# Shaping a minibinder against a bacterial Rieske domain-containing protein

Our target is a bacterial Rieske domain-containing protein: MSTLEKEKQSPETVAPTVRAIYNLGPVECIPPGEGRAFQVGNRKVVVFRSRDGNIYATQPDCPHRGGPLADGLVGPAKVICPLHSFAFNLATGQPIENTCNPLQTYPASLSDTGDILLTIDR

Our starting design is a 66-residue minibinder: DKVIIDIPEKYPLNVETLREAFEDIGLLMSERDLKTFFNLKSFENEDVRLLMEKIGKHYYIYIEQN

The predicted pose of the binder on its target:
Amino acid sequence: MSTLEKEKQSPETVAPTVRAIYNLGPVECIPPGEGRAFQVGNRKVVVFRSRDGNIYATQPDCPHRGGPLADGLVGPAKVICPLHSFAFNLATGQPIENTCNPLQTYPASLSDTGDILLTIDR
Amino acid sequence: DKVIIDIPEKYPLNVETLREAFEDIGLLMSERDLKTFFNLKSFENEDVRLLMEKIGKHYYIYIEQN
């Protein structure tokens, strides 16, 4: 459920942060079931498009030994790194049945016109 | 290339923090151009168009780069 989306319920104790919202262009540039790397500001991010229409954004390299996640196998909310087959949950970044560090993830959504919107906090 | 920077009004916004935020998104501007934008809340040249608005308790900077 997404219902809402509220990964950030703004608690009053957090210092103010600046965030940047990037429009990365139409989601059709990513075939269903694949990921693509984007240069976003000064960093690289991989956006995955699942076959059910969801999108997810993560760091580009597997935390194990740097395997390129954009080339991984994409399943339901999951990516499998191509080097050693470690799997990660795309929504939370958590490893699946392995002991790797979690992936960094970033909020990603589709605009009303079908463009990829990516949010990065400073 | 469109980016929106969302800045809470309590964030210490000045020319230097603006430069840092722009550098994080890959936008490099001269000190003179940054000061011009900060003072006028609008800036355009052949490389970039910028607009700053305050809506509620947030400043929004709309950025288009060529």

The site takes in the target's Pro16 through Leu24, mostly strand, along with Gln39 through Asn42 and the terminal Arg122. The binder's first strand pairs with the backbone of the target's Arg19, Ile21 and Asn23, while its first helix meets the target's Tyr22, Asn42 and Arg122.

Nothing here is measured: the structures and effects on binding are computed predictions, best taken as plausible guesses.

## Trial 1: A21L

We begin in the binder's first helix, where Ala21, which only grazes the target's Arg122, becomes leucine. The mutation is predicted to stabilize the complex greatly, and it gives us a new running best.

Leu21 rests against the target's Val18 and Arg122, so the longer hydrocarbon probably fills space that alanine leaves empty. Nearby, the binder's Pro8 gains contact with the target's Val18, its Tyr11 reaches Pro16, and its Glu20 makes a backbone hydrogen bond to Arg122.

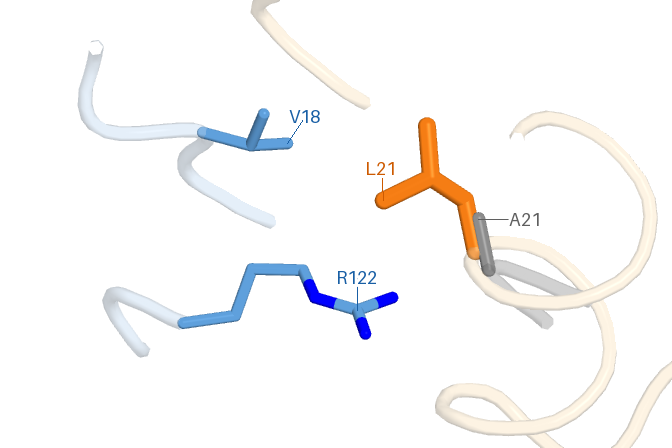
A21L beside the target's Val18 and Arg122, with the old side chain gray, the new one orange and target residues blue. Only one of the repeated predictions is pictured each time, with dashes for its possible hydrogen bonds; a bond that most other predictions lack is treated as absent in the text.

## Trial 2: K10R/Y11I/L21H

In the binder's loop, Lys10 brushes the target's Pro16, and Tyr11 lies against Pro16 and Val18. Both change, together with the new Leu21. The result is a large predicted loss.

No reliable binding pose emerges. A smaller loop side chain and a polar histidine may both cover the target's Val18 poorly, but we cannot separate their effects.

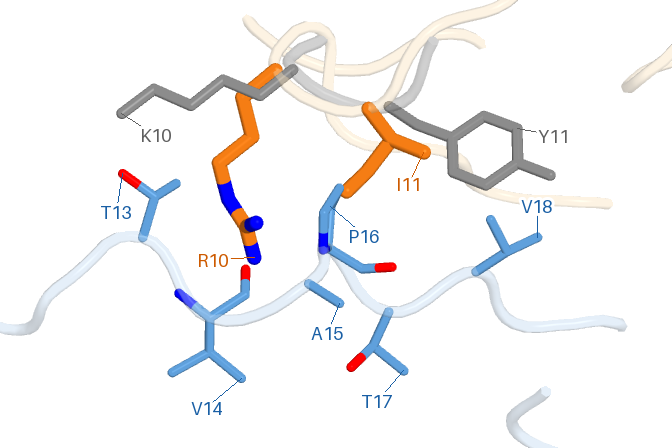
Y11I and K10R, laid onto the earlier pose, with the target's Thr13 through Val18.

## Trial 3: I7E/L21V/I25V

The binder's Ile7 and Leu21 share the target's Val18, while its Ile25 leans on Tyr22. The first becomes glutamate and the others valine. This is predicted to be highly damaging.

The binder can no longer be placed with confidence. A charge against hydrophobic Val18 is a plausible cause, though the shortened helix side chains may contribute.

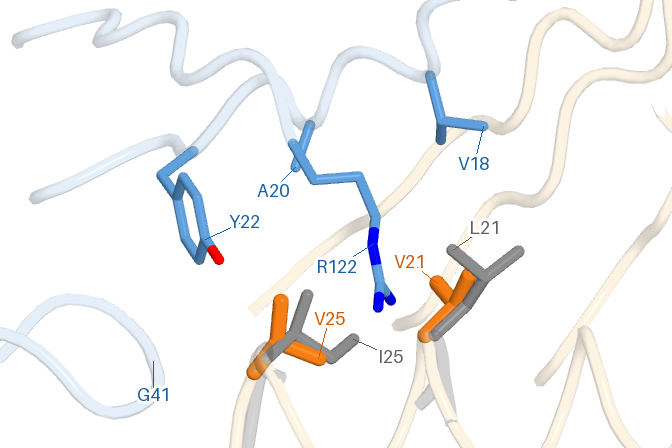
I25V and L21V, laid onto the earlier pose, near the target's Val18, Ala20, Tyr22 and Arg122.

## Trial 4: D24N

The binder's Asp24, in the helix, forms a salt bridge with the target's Arg122 and a backbone hydrogen bond with Asn42. Asparagine has nearly the same shape without the charge. The swap is predicted to destabilize the complex severely.

The binder adopts a different pose, in which Asn24 hardly reaches Arg122. With size so little changed, we can infer that the charge helps hold the helix in place.

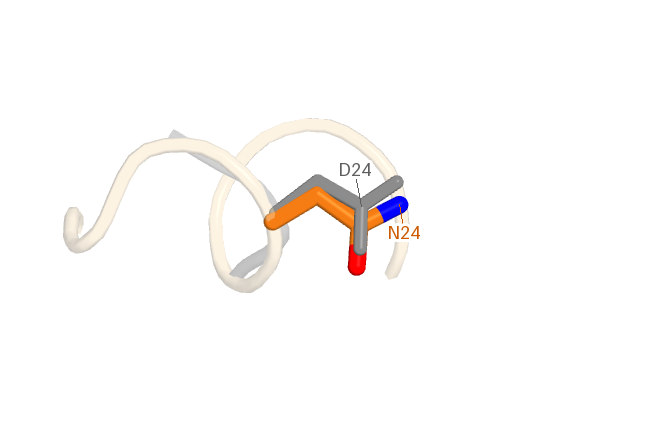
D24N, with the old binder laid onto the new pose and no target residue near enough to draw.

## Trial 5: D6W

On the binder's strand, Asp6 holds the target's Arg19 through both a backbone hydrogen bond and a salt bridge. Tryptophan takes its place, and the predicted loss is large.

There is no dependable pose to inspect. One possibility is that the bulky, rigid ring fits badly beside the paired strands.

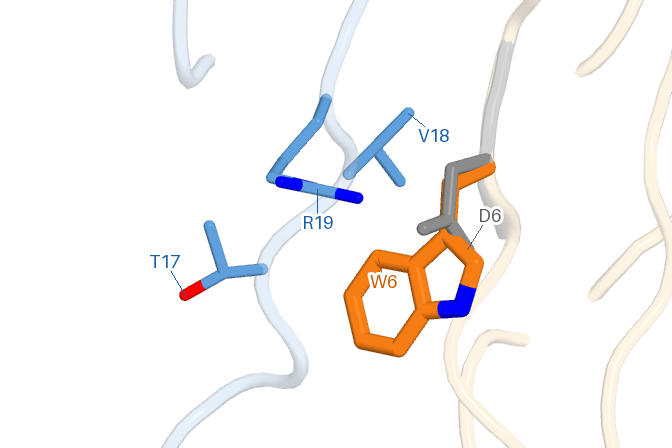
D6W, laid onto the earlier pose, with the target's Thr17, Val18 and Arg19.

## Trial 6: D24I

Back in the helix, Asp24, partner to the target's Asn42 and Arg122, now becomes isoleucine. The mutation is predicted to be very damaging.

Ile24 keeps the backbone bond to Asn42 and lies against Arg122, but cannot form the salt bridge. The binder's Glu20 and Glu23 lose backbone hydrogen bonds to the target, and its Leu21 comes away from Arg122. Hydrophobic contact seems a poor substitute for charge here.

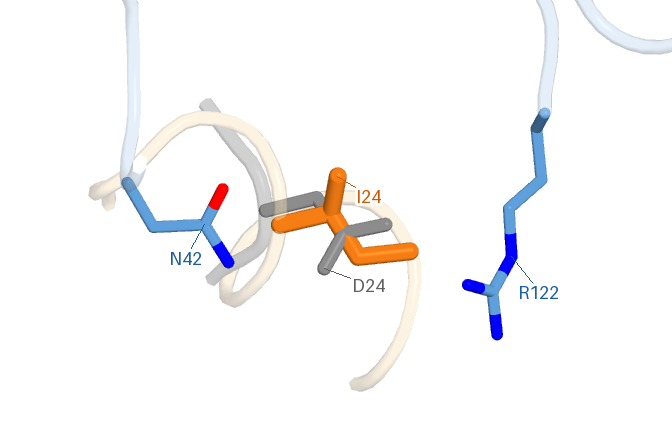
D24I with the target's Asn42 and Arg122.

## Trial 7: I5L

Ile5, on the binder's strand, makes only glancing contact with the target's Val18, Arg19 and Ala20. It becomes its isomer, leucine. This is predicted to be advantageous, and I5L joins A21L in the running best.

Leu5 settles against Ala20. Moving the branch one carbon farther from the backbone probably helps it reach that small side chain.

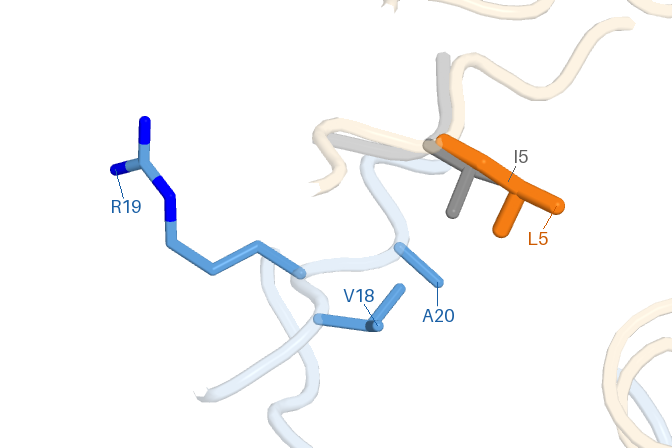
I5L with the target's Val18, Arg19 and Ala20.

## Trial 8: V3N/E20N/I25L

The binder's Val3 and Ile25 both touch the target's Tyr22, while its Glu20 now only skims Arg122. Two asparagines and a leucine come in, and they are predicted to destabilize the complex sharply.

The pose is uncertain. A polar amide at position 3 may suit the aromatic ring less well than valine, although any of the three mutations could be responsible.

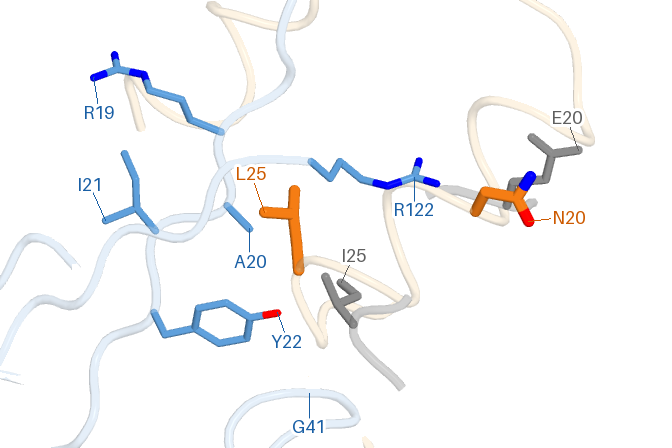
I25L and E20N, laid onto the earlier pose, near the target's Ala20, Tyr22, Gly41 and Arg122.

## Trial 9: I4T

The binder's Ile4 pairs its backbone with that of the target's Ile21. Threonine is similarly branched, but smaller and polar. The mutation is predicted to be tolerated, with essentially no change, so the running best keeps isoleucine.

Thr4 makes the same hydrogen bond. This position appears to work mainly through its backbone, and both residues sit comfortably in strands.

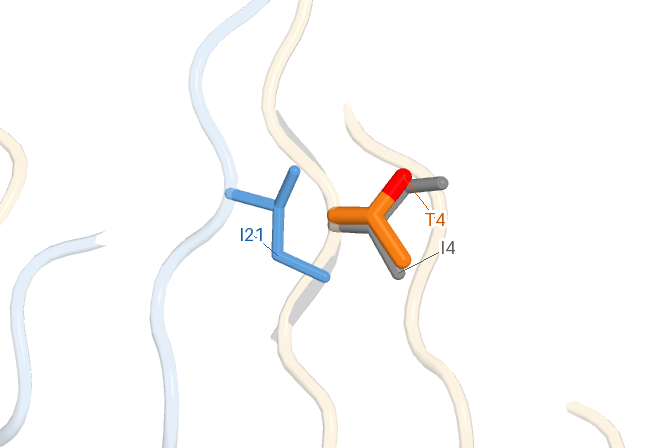
I4T with the target's Ile21.

## Trial 10: L5T/I25M/G26E

Here the binder changes at Leu5, which touches the target's Ala20, at Ile25, which touches Tyr22, and at Gly26, a loop residue just within reach of Asn42. We get a heavy predicted loss.

No convincing arrangement is found. Threonine may fall short of Ala20, or the loop may need glycine's flexibility, but neither idea is tested alone.

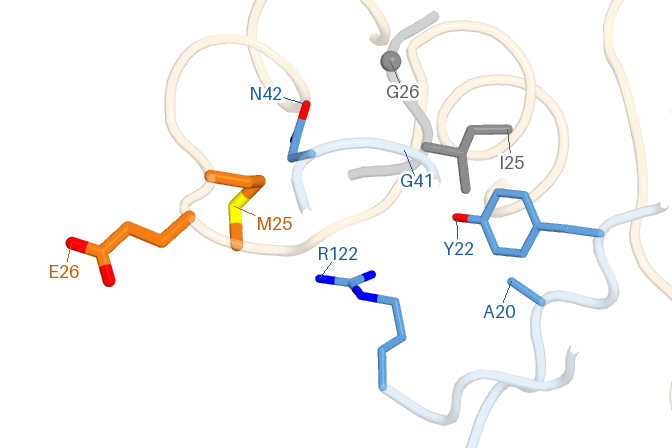
I25M and G26E, laid onto the earlier pose, near the target's Tyr22, Gly41, Asn42 and Arg122.

## Trial 11: V3F/D24Y/G26T

Larger residues replace the binder's Val3, beside the target's Tyr22, its Asp24, paired with Arg122 and Asn42, and its Gly26, at the edge of Asn42. The combination is predicted to be severely damaging.

We have no trustworthy contacts to read. Removing the charge at position 24 could be enough, judging by the single mutations there.

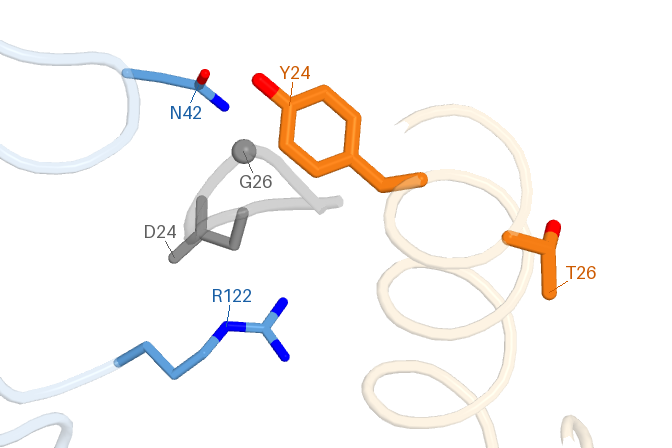
D24Y and G26T, laid onto the earlier pose, with the target's Asn42 and Arg122.

## Trial 12: D1Q/D6L/I25A

The binder's Asp1 has no steady partner, its Asp6 bridges to the target's Arg19, and its Ile25 rests on Tyr22. They become glutamine, leucine and alanine. Together they bring a predicted gain, and all three enter the running best.

Gln1 hydrogen-bonds to the backbone of the target's Gln39 and Gly41. Leu6 gives up the salt bridge, keeps the backbone bond to Arg19 and lies against the target's Ile21. Ala25 retains only light contact, and the binder's Glu23 loses its backbone bond to Asn42. The new strand contacts may outweigh these losses, though no single mutation can take the credit. Position 6 evidently can do without a charge, which points to bulk or shape as tryptophan's problem.

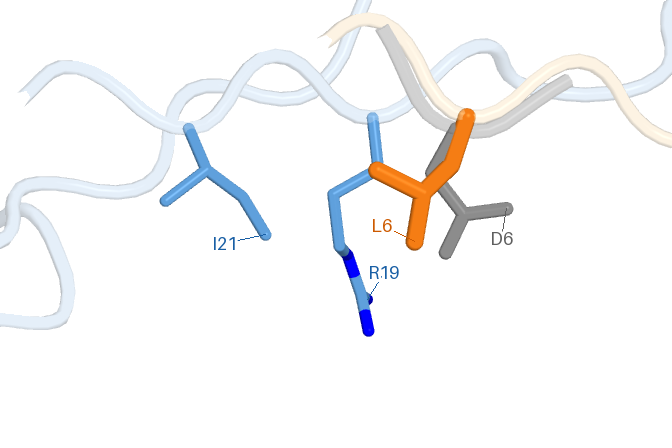
D6L with the target's Arg19 and Ile21.

## Trial 13: A25Y

The binder's new Ala25 sits lightly against the target's Tyr22, Gly41 and Asn42. Tyrosine in its place is predicted to destabilize the complex greatly.

Tyr25 does press against the target's Ala20 and Tyr22, but the binder's Gln1 loses its bond to Gly41. The ring may crowd this corner and nudge the binder aside, so added contact need not help.

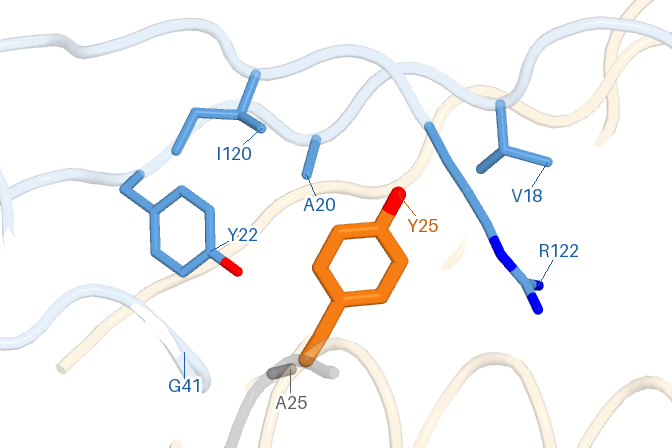
A25Y among the target's Val18, Ala20, Tyr22, Gly41, Ile120 and Arg122.

## Trial 14: I7F

At the end of the binder's strand, Ile7 meets the target's Val18. It becomes phenylalanine, also hydrophobic but larger and flat. A large predicted loss follows.

Phe7 still touches Val18, yet the binder's Leu6 leaves the target's Ile21 and its Gln1 lets go of Gly41. Accommodating the ring probably shifts the strand.

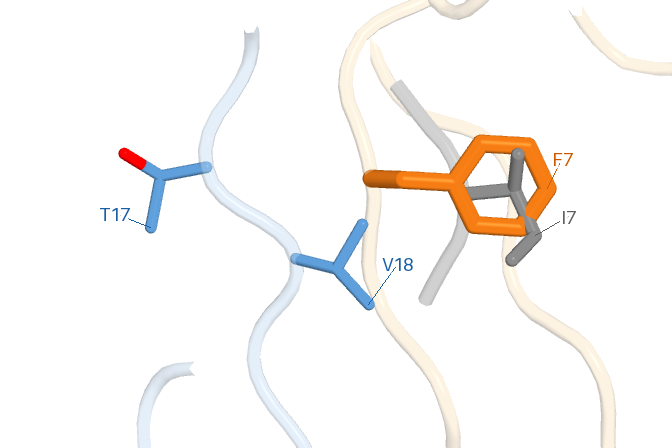
I7F with the target's Thr17 and Val18.

## Trial 15: L21S

The binder's Leu21, lying against the target's Val18 and Arg122, becomes a small, polar serine. This is predicted to be damaging, though less drastically than the previous mutation.

Ser21 scarcely reaches either partner. The binder's Leu5 picks up contact with Val18, while its Gln1 loses the bond to Gly41. Like alanine, serine seems too short to fill this space.

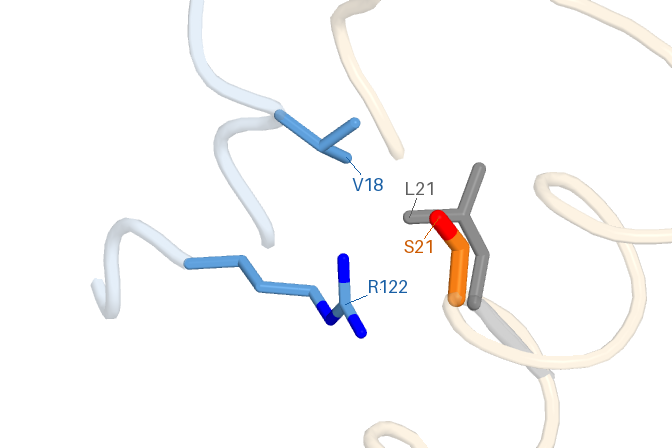
L21S with the target's Val18 and Arg122.

## Trial 16: K2E/I4L/D24K

The binder's Lys2 and Ile4 pair with the backbone of the target's Asn23 and Ile21, and its Asp24 holds Arg122 and Asn42. Two charges are reversed, and isoleucine becomes leucine. The set is predicted to destabilize the complex badly.

Those backbone bonds disappear, as does the bond from the binder's Gln1 to Gly41. Glu2 now lies on the target's Tyr22, while Leu4 and Lys24 only skim the region around Val18. Repulsion between Lys24 and the target's Arg122 is a likely contributor, though it is not isolated here.

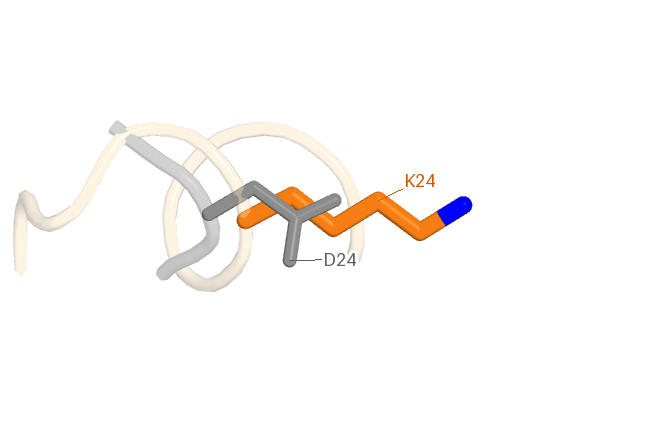
D24K, with the old binder laid onto the new pose and no target residue near enough to draw.

## The overall best: D1Q/I5L/D6L/A21L/I25A

The best design comes from trial 12. Its interface is confidently modelled, and it represents a large predicted gain over the start.

Here is its sequence: QKVILLIPEKYPLNVETLRELFEDAGLLMSERDLKTFFNLKSFENEDVRLLMEKIGKHYYIYIEQN

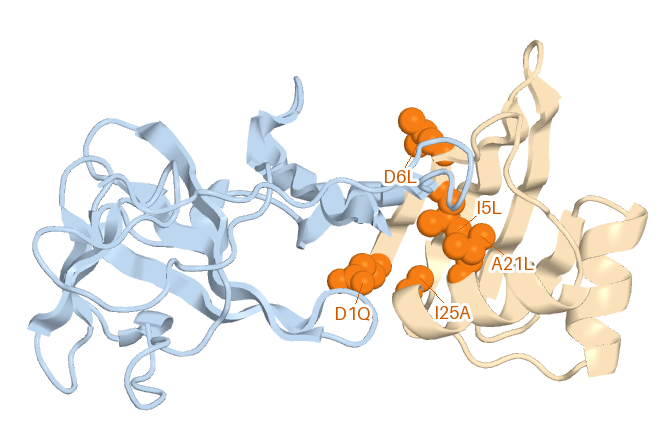
The final complex, with the target pale blue, the binder pale orange and side chains that differ from the start as orange spheres.

So what does this target want? The predictions favor a binder strand whose positions 2, 4 and 6 pair with the backbone of the target's Asn23, Ile21 and Arg19. They favor hydrophobic cover for the target's Val18 from the binder's Ile7, Pro8, Tyr11 and Leu21, with leucine at position 5 reaching the target's Ala20. They also favor aspartate at binder position 24, facing the target's Arg122. Glutamine at 1, leucine at 6 and alanine at 25 are favored as a set, and position 4 accepts threonine as well as isoleucine.

The changes to avoid in the binder, by these predictions, are removing the negative charge at 24, shrinking the side chain at 21, and placing large aromatic rings at 6, 7 or 25.